The target was a transposase from Lactobacillus, possibly just one domain of the protein. The site lay on a helical surface that mixed charged and polar side chains with a few hydrophobic ones, and the binder was a nanobody of 114 residues. All structures here were models, and every effect on binding was predicted from them rather than measured.

Target sequence: MKTALMQTYPKAHFQRCLVHVMRNICAKVRVEDREAIITSLSKFINSLNKQEGITVLHSFYSKWQKAYKHVIQNVKDLEADLLVFITIRNRSEV

Starting nanobody: QVQLVETGGGLVQPGGSLRLSCTASGFTGPIRFMTWYRQAPGKQRELVAVIHVRENLTNYTDSVRGRFTISRDNTKNMVYLQMNSLKPEDTAVYYCNVDGDDSWGQGTQVTVSS

Predicted complex (target, then binder):
């Protein structure tokens, strides 16, 4: 199962995948919005736990859903994998 | 079209309890988040509680943690907010929301008398 595989992968591999996700998102949004979107996604990735992560994700979707429906749908499709990443990441790196 | 109906508000004394309900309709796909917001006079609308449907995870703003509980009925597309130990600071119009959608109901007034 994809979620279980992400739980067993090294942290560096997940970081590389996240960079690709962020790059793809930035390519699909206007330049003036990129910094705000990257900041929000970084807050999500750096969340202390899944519970904080869902609040950050919800805020991110609420802010950008109307302007970037397709982009937000792509993040929604990856949501479960991103939440698993938060649980396997070492808290000392917060 | 998404429609949201909030009920259960009222006037209550400090320390009292209320249970808010929200019925959501008009969705064409699965609901991912259900949330409660509130807006006090002269303030911006703020998040109170969120529930992630698939993961069944909840979170709360710090000022209500331990006093409020968000829950849902997945068979009826309903979300609830159980509010205990109410304080005057909780006085606001409470709104529910689904997936951060732009649609809002009229809200339900909660007034905690001092």
């Amino acid at each position: 199962m994809k979620t279980a595989l992400m739980q067993t992968y090294p942290k560096a591999h997940f970081q590389r995948c996240l960079v690709h996700v962020m790059r793809n998102i930035c390519a699909k949004v206007r330049v003036e919005d990129r910094e705000a979107i990257i900041t929000s996604l970084s807050k999500f990735i750096n969340s202390l736990n899944k519970q904080e992560g869902i609040t950050v994700l919800h805020s991110f979707y609420s802010k950008w859903q109307k302007a970037y429906k397709h982009v937000i749908q792509n993040v929604k499709d990856l949501e479960a994998d991103l939440l698993v990443f938060i649980t396997i990441r070492n808290r000392s790196e917060v | 079209q998404v429609q949201l109906v909030e009920t259960g508000g009222g006037l209550v004394q400090p320390g009292g309890s209320l249970r808010l309900s929200c019925t959501a309709s008009g969705f064409t796909g699965p609901i991912r988040f259900m949330t409660w917001y509130r807006q006090a006079p002269g303030k911006q609308r703020e998040l109170v509680a969120v529930i992630h449907v698939r993961e069944n995870l909840t979170n709360y703003t710090d000022s209500v943690r331990g006093r409020f509980t968000i829950s849902r009925d997945n068979t009826k597309n309903m979300v609830y907010l159980q509010m205990n130990s109410l304080k005057p600071e909780d006085t606001a119009v409470y709104y529910c929301n689904v997936d951060g959608d732009d649609s809002w109901g009229q809200g339900t007034q909660v007034t905690v008398s001092s």

Numbering ran sequentially along each chain, with no antibody scheme. In the starting model, the nanobody's CDR1 set F33 against target I54, L57, H58 and Y61, and R32 formed a salt bridge with target E79. From CDR2, H52 hydrogen-bonded to the same glutamate, and N59 to target T55 and the backbone of Q51. In CDR3, D102 paired with target K66. Every swap below was made in the nanobody.

The first variant, T35S in CDR1, outperformed the starting design in silico. Threonine had rested against target H58, while serine, a methyl group smaller, only grazed it. Elsewhere, binder R32 moved its salt bridge from target E79 to D77, and binder V50 lost contact with target I54. The smaller side chain may have let the loops settle differently. With S35, this became the best design so far.

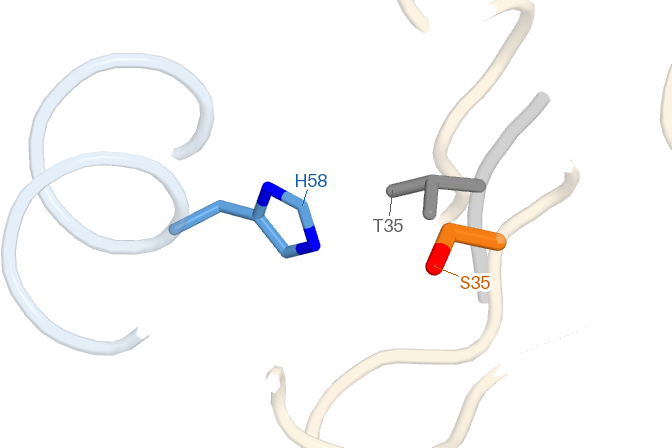
T35S beside target H58, with the old side chain in gray, the new one in orange and the target in blue. Each close-up shows one of several predicted models, with close polar atoms joined by dashes; the text counts only contacts that most of the models share.

H52Y in CDR2 was expected to give a much weaker binder than the best design so far. Histidine had lain against target I54 and E79 and hydrogen-bonded to the latter. Tyrosine can also donate a hydrogen bond, though from farther out. The variant had no reliable bound model, so the cause stayed unclear, and H52 was retained.

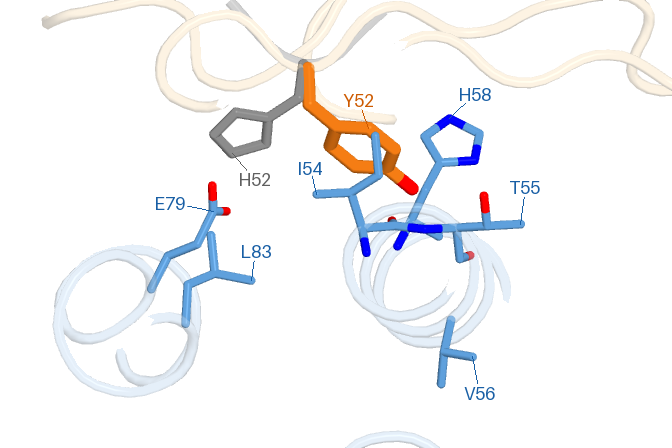
H52Y laid onto the earlier pose, near target I54, H58, E79 and L83.

With G100T in CDR3, the nanobody underperformed badly in silico. Glycine had only brushed target H58, S62 and Q65. Threonine added a branched side chain and restricted the backbone, but it could not be placed with confidence, and the old contacts did not explain the drop. The swap was set aside.

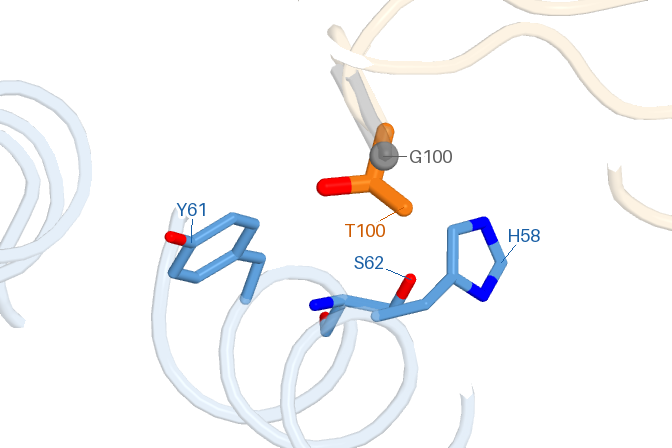
G100T on the earlier pose, with target H58, Y61 and S62.

Pairing S35N in CDR1 with D102E in CDR3 gave what was expected to be a far weaker binder. Binder S35 and D102 had made only faint contact with target H58 and K66, respectively. Both replacements were larger, and glutamate preserved the negative charge. No dependable complex emerged, neither swap could be blamed alone, and both were dropped.

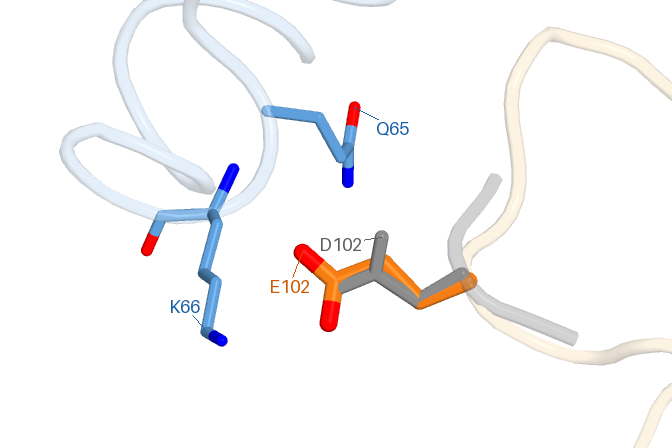
D102E overlaid on the earlier pose, beside target Q65 and K66.

V50T in CDR2 also underperformed by a wide margin in silico. Valine had sat against target H58. Threonine has almost the same shape but trades a methyl for a hydroxyl, which may have been costly in a sheltered spot. With the variant's position on the target uncertain, this remained an inference. Valine stayed.

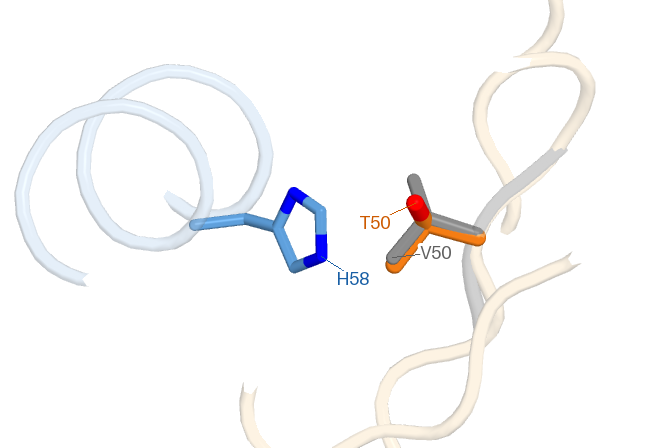
V50T laid onto the earlier pose, next to target H58.

The variant with L57H in CDR2 and D99A in CDR3 was expected to be a much weaker binder and was discarded. Binder L57 had leaned on target K50, and histidine offered a more polar surface. Binder D99 had bonded to target K76 through its backbone, which alanine could in principle still do. No trustworthy model showed which change mattered.

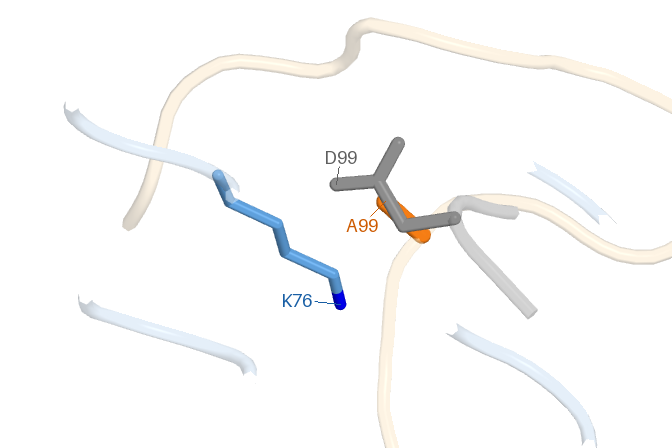
D99A on the earlier pose, beside target K76.

E55D in CDR2 together with G100E in CDR3 underperformed heavily in silico. Binder E55 had packed against target K50 and formed a salt bridge with it, and the shorter aspartate may have struggled to reach. At position 100, a charged side chain replaced glycine near target H58, S62 and Q65. The binding geometry was unresolved, and neither swap was kept.

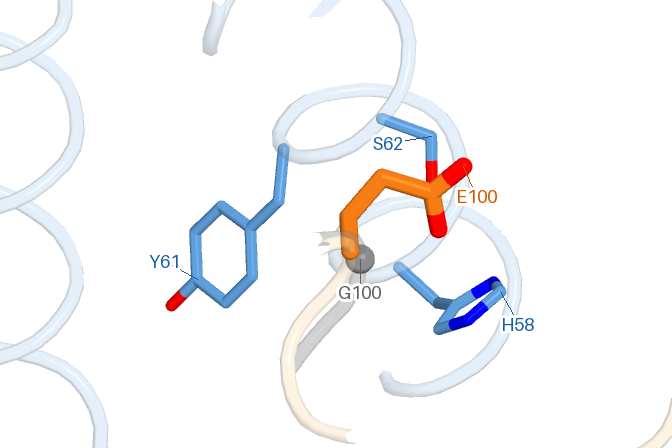
G100E overlaid on the earlier pose, with target H58, Y61 and S62.

Combining F33E and S35N in CDR1 produced an expected far weaker binder. The ring of binder F33 had covered target I54, H58 and Y61, a surface that seems poorly suited to a carboxylate. However, asparagine also replaced the serine at the edge of target H58, and no credible complex was available to separate their effects. Both were rejected.

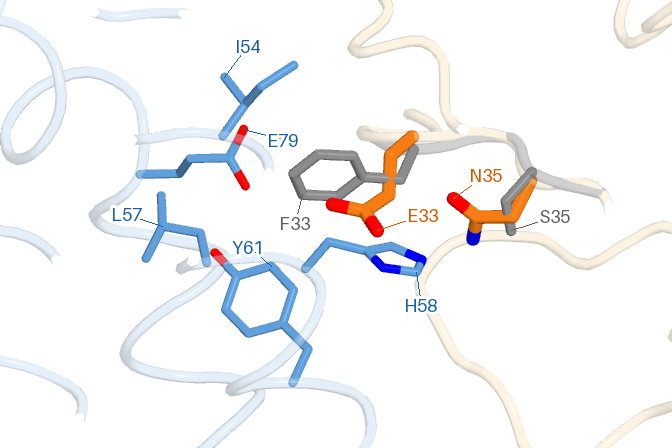
F33E and S35N on the earlier pose, near target I54, L57, H58, Y61 and E79.

D99Q in CDR3, on its own, underperformed sharply in silico and left the placement of the nanobody in doubt. Aspartate had bonded to target K76 through its backbone, so that contact did not account for the loss. Its short acidic side chain may have supported the loop's shape or complemented the nearby lysine. D99 remained.

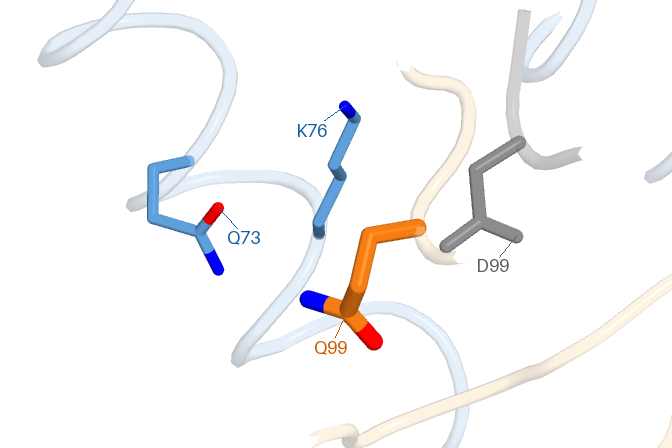
D99Q with target Q73 and K76.

R32Q in CDR1 was expected to make a weaker binder. Glutamine preserved arginine's packing against target K76 and its hydrogen bond to that residue's backbone, but lost the salt bridge with target D77. This pointed to the positive charge as the useful difference, and arginine was kept.

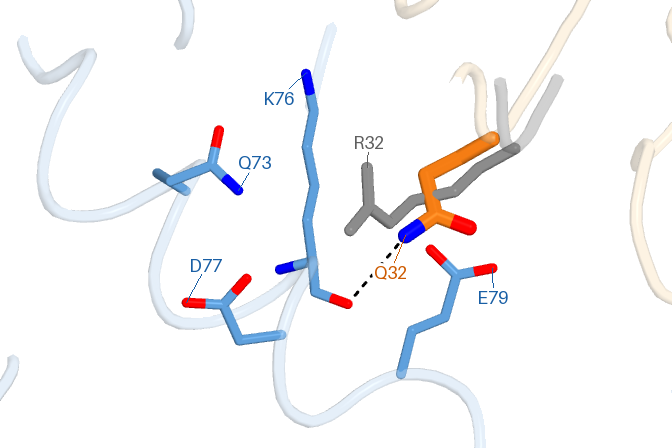
R32Q among target Q73, K76, D77 and E79.

A variant carrying R32W in CDR1 and N59Y in CDR2 underperformed greatly in silico. Tryptophan could not reproduce arginine's salt bridge to target D77, while tyrosine put a large ring where asparagine had touched target Q51 and hydrogen-bonded to T55. Either might have contributed. The pair yielded no convincing bound arrangement and was abandoned.

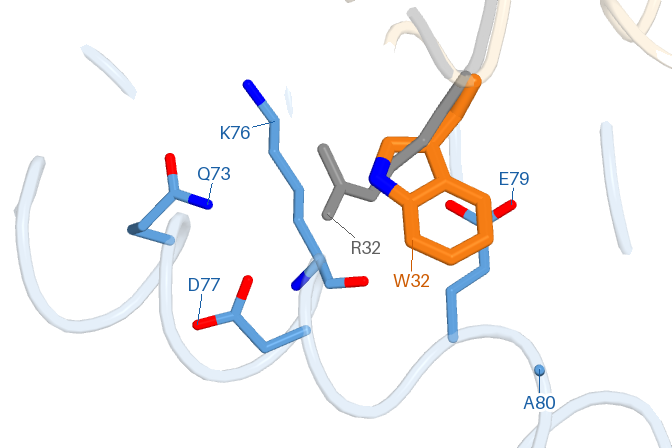
R32W laid onto the earlier pose, near target K76, D77, E79 and A80.

V50N and E55Y, both in CDR2, were expected to make a much weaker binder. Asparagine brought polarity to valine's contact with target H58, as threonine had, and tyrosine removed the charge that had paired with target K50. The modelled complex was too uncertain to apportion the loss. The best design so far still carried only T35S.

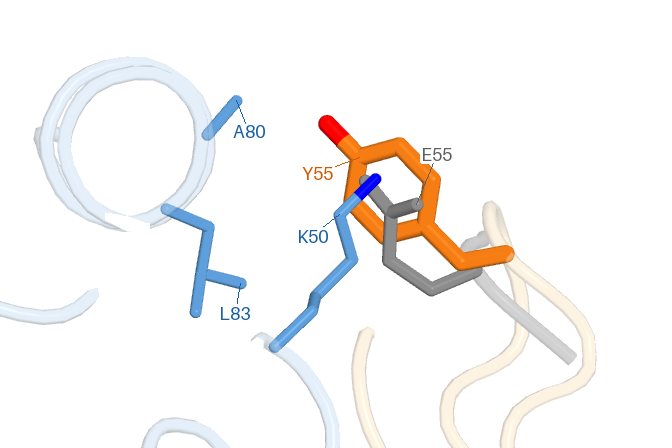
E55Y with target K50, A80 and L83.

H52Y combined with N59V, both in CDR2, outperformed the best design so far in silico, and the nanobody shifted on the target. Tyrosine kept histidine's hydrogen bond to target E79 and now packed against A80 and L83 as well. Valine gave up asparagine's contacts with target Q51 and T55 and settled against K50 and I54. In the framework, binder Y37 exchanged packing on target H58 for a hydrogen bond, and L47 met target Q51. Binder F33 moved off target I54 and Y61.

Since H52Y alone had fared poorly, the hydrophobic valine may have allowed a position in which tyrosine fitted. N59V was never tried alone, so its own share was unknown. Both swaps were carried forward.

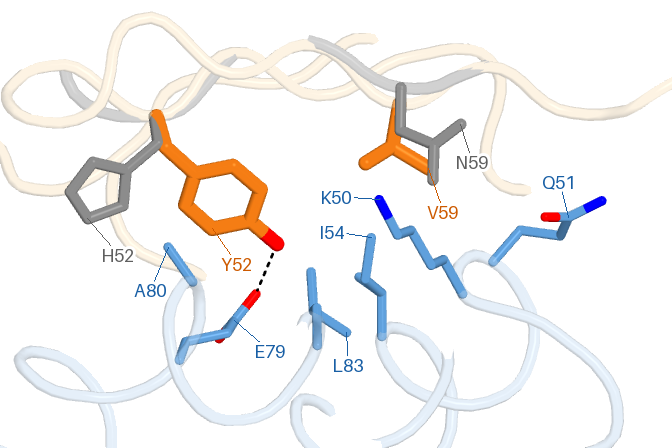
H52Y and N59V with the old binder laid onto the new pose, near target K50, Q51, I54, E79, A80 and L83.

F33L in CDR1 with Y52R in CDR2 underperformed this new best design by a large margin in silico. Binder F33 had been lying against target H58, K76 and E79, and Y52 against E79, A80 and L83. Arginine might have paired with the glutamate, but both aromatic surfaces were gone at once. No reliable structure showed which loss counted, and the rings were retained.

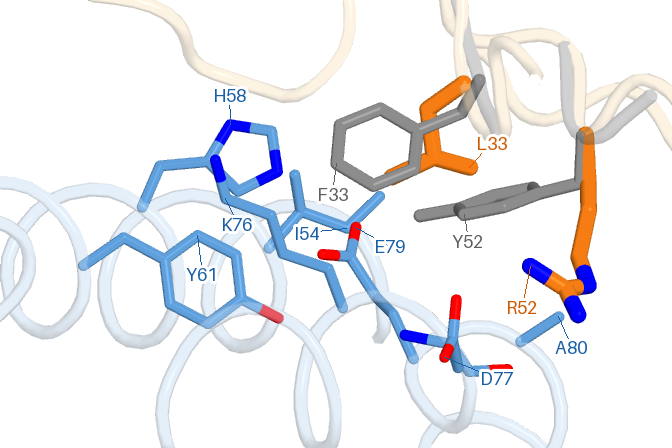
Y52R and F33L on the earlier pose, near target I54, H58, Y61, E79 and A80.

V59P in CDR2 plus D101I in CDR3 was expected to be a far weaker binder. Valine had packed against target K50 and I54, and proline, which lacks a backbone NH, could have distorted that strand. Isoleucine replaced an aspartate that scarcely reached target Q65. Without a settled model the cause was open, and both swaps were dropped.

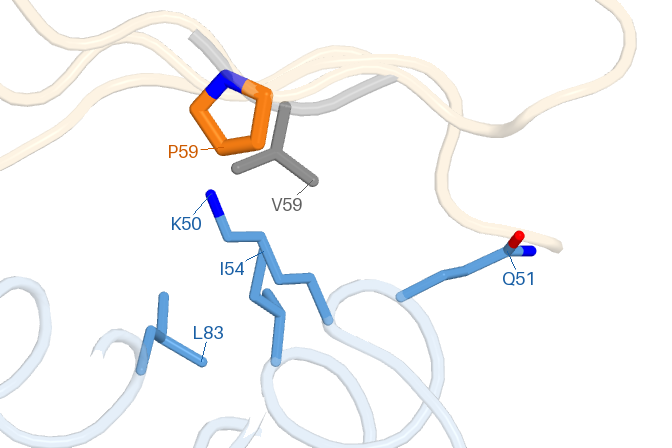
V59P with target K50, Q51, I54 and L83.

With G100T and D101V in CDR3, the nanobody was expected to be a stronger binder than the best design so far. Where glycine had skimmed target H58 and K76, threonine packed against H58 and Y61, and its backbone hydrogen-bonded to Q65. Valine, like aspartate before it, made little contact with Q65. Binder F33 regained target Y61. G100T had done poorly earlier, so its fit probably depended on the neighboring valine, the altered CDR2, or both. The two swaps were kept.

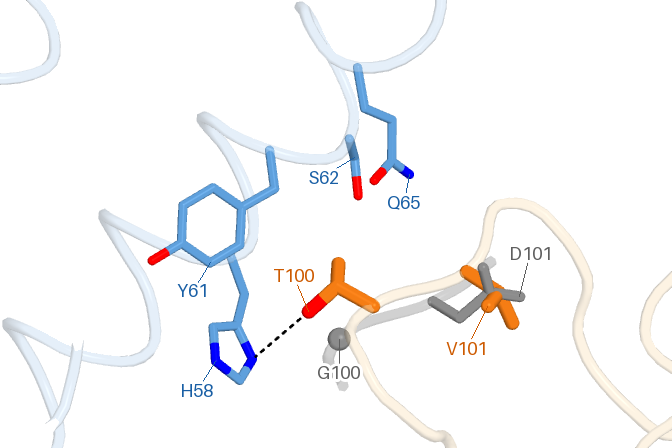
G100T and D101V beside target H58, Y61, S62 and Q65.

R32F in CDR1 and D102Y in CDR3 together underperformed severely in silico. Arginine had packed along target Q73, K76 and D77, with a salt bridge to D77. Aspartate had hydrogen-bonded to target Q65 and lain against K66. Neutral rings plausibly suited these polar patches less well, though no dependable complex confirmed it, and neither swap was adopted.

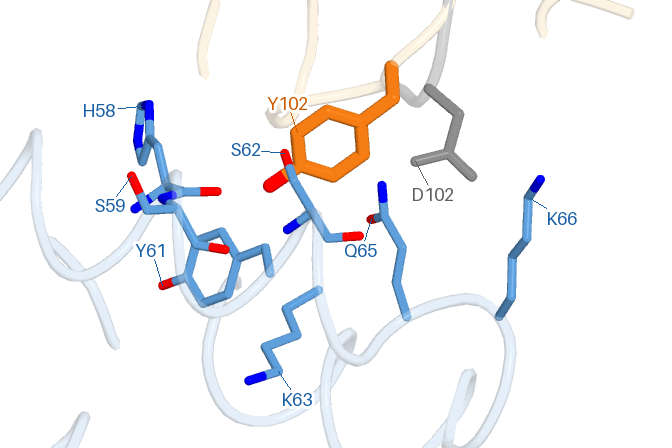
D102Y laid onto the earlier pose, near target S62, Q65 and K66.

The best design overall carried T35S, H52Y, N59V, G100T and D101V. It was expected to be a much stronger binder than the starting nanobody, and its interface was modelled with confidence.

Final nanobody: QVQLVETGGGLVQPGGSLRLSCTASGFTGPIRFMSWYRQAPGKQRELVAVIYVRENLTVYTDSVRGRFTISRDNTKNMVYLQMNSLKPEDTAVYYCNVDTVDSWGQGTQVTVSS

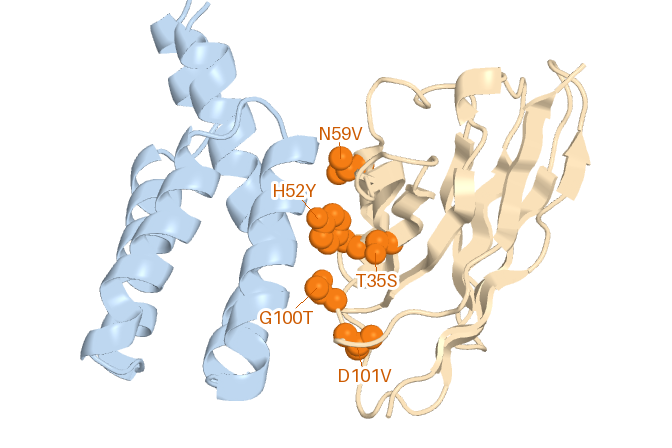
The final complex, with the target in pale blue, the binder in pale orange and the side chains that differ from the start as orange spheres.

Against this target, the predictions favored a hydrophobic and aromatic center with polar contacts around it. Target I54 was covered by binder L47, V50, Y52 and V59. Target H58 and Y61 took the ring of binder F33 and the compact T100, with binder Y37 hydrogen-bonding to H58. Tyrosine at binder position 52 served both target E79 and the nonpolar A80 and L83. At the edges, the models favored a positive R32 facing target D77, aspartate at 99 near target K76, and the small S35. Binder D102 stayed beside target Q65 and K66, though it was never changed alone.

The clearest things to avoid were removing the charge at binder position 32, putting a polar residue at 50 and replacing D99. Variants that lost the ring at 33 also fared poorly, always alongside another swap. Finally, the predictions favored Y52 and T100 only in company, the first with V59 and the second with V101 on the altered CDR2, so those residues are best carried over together.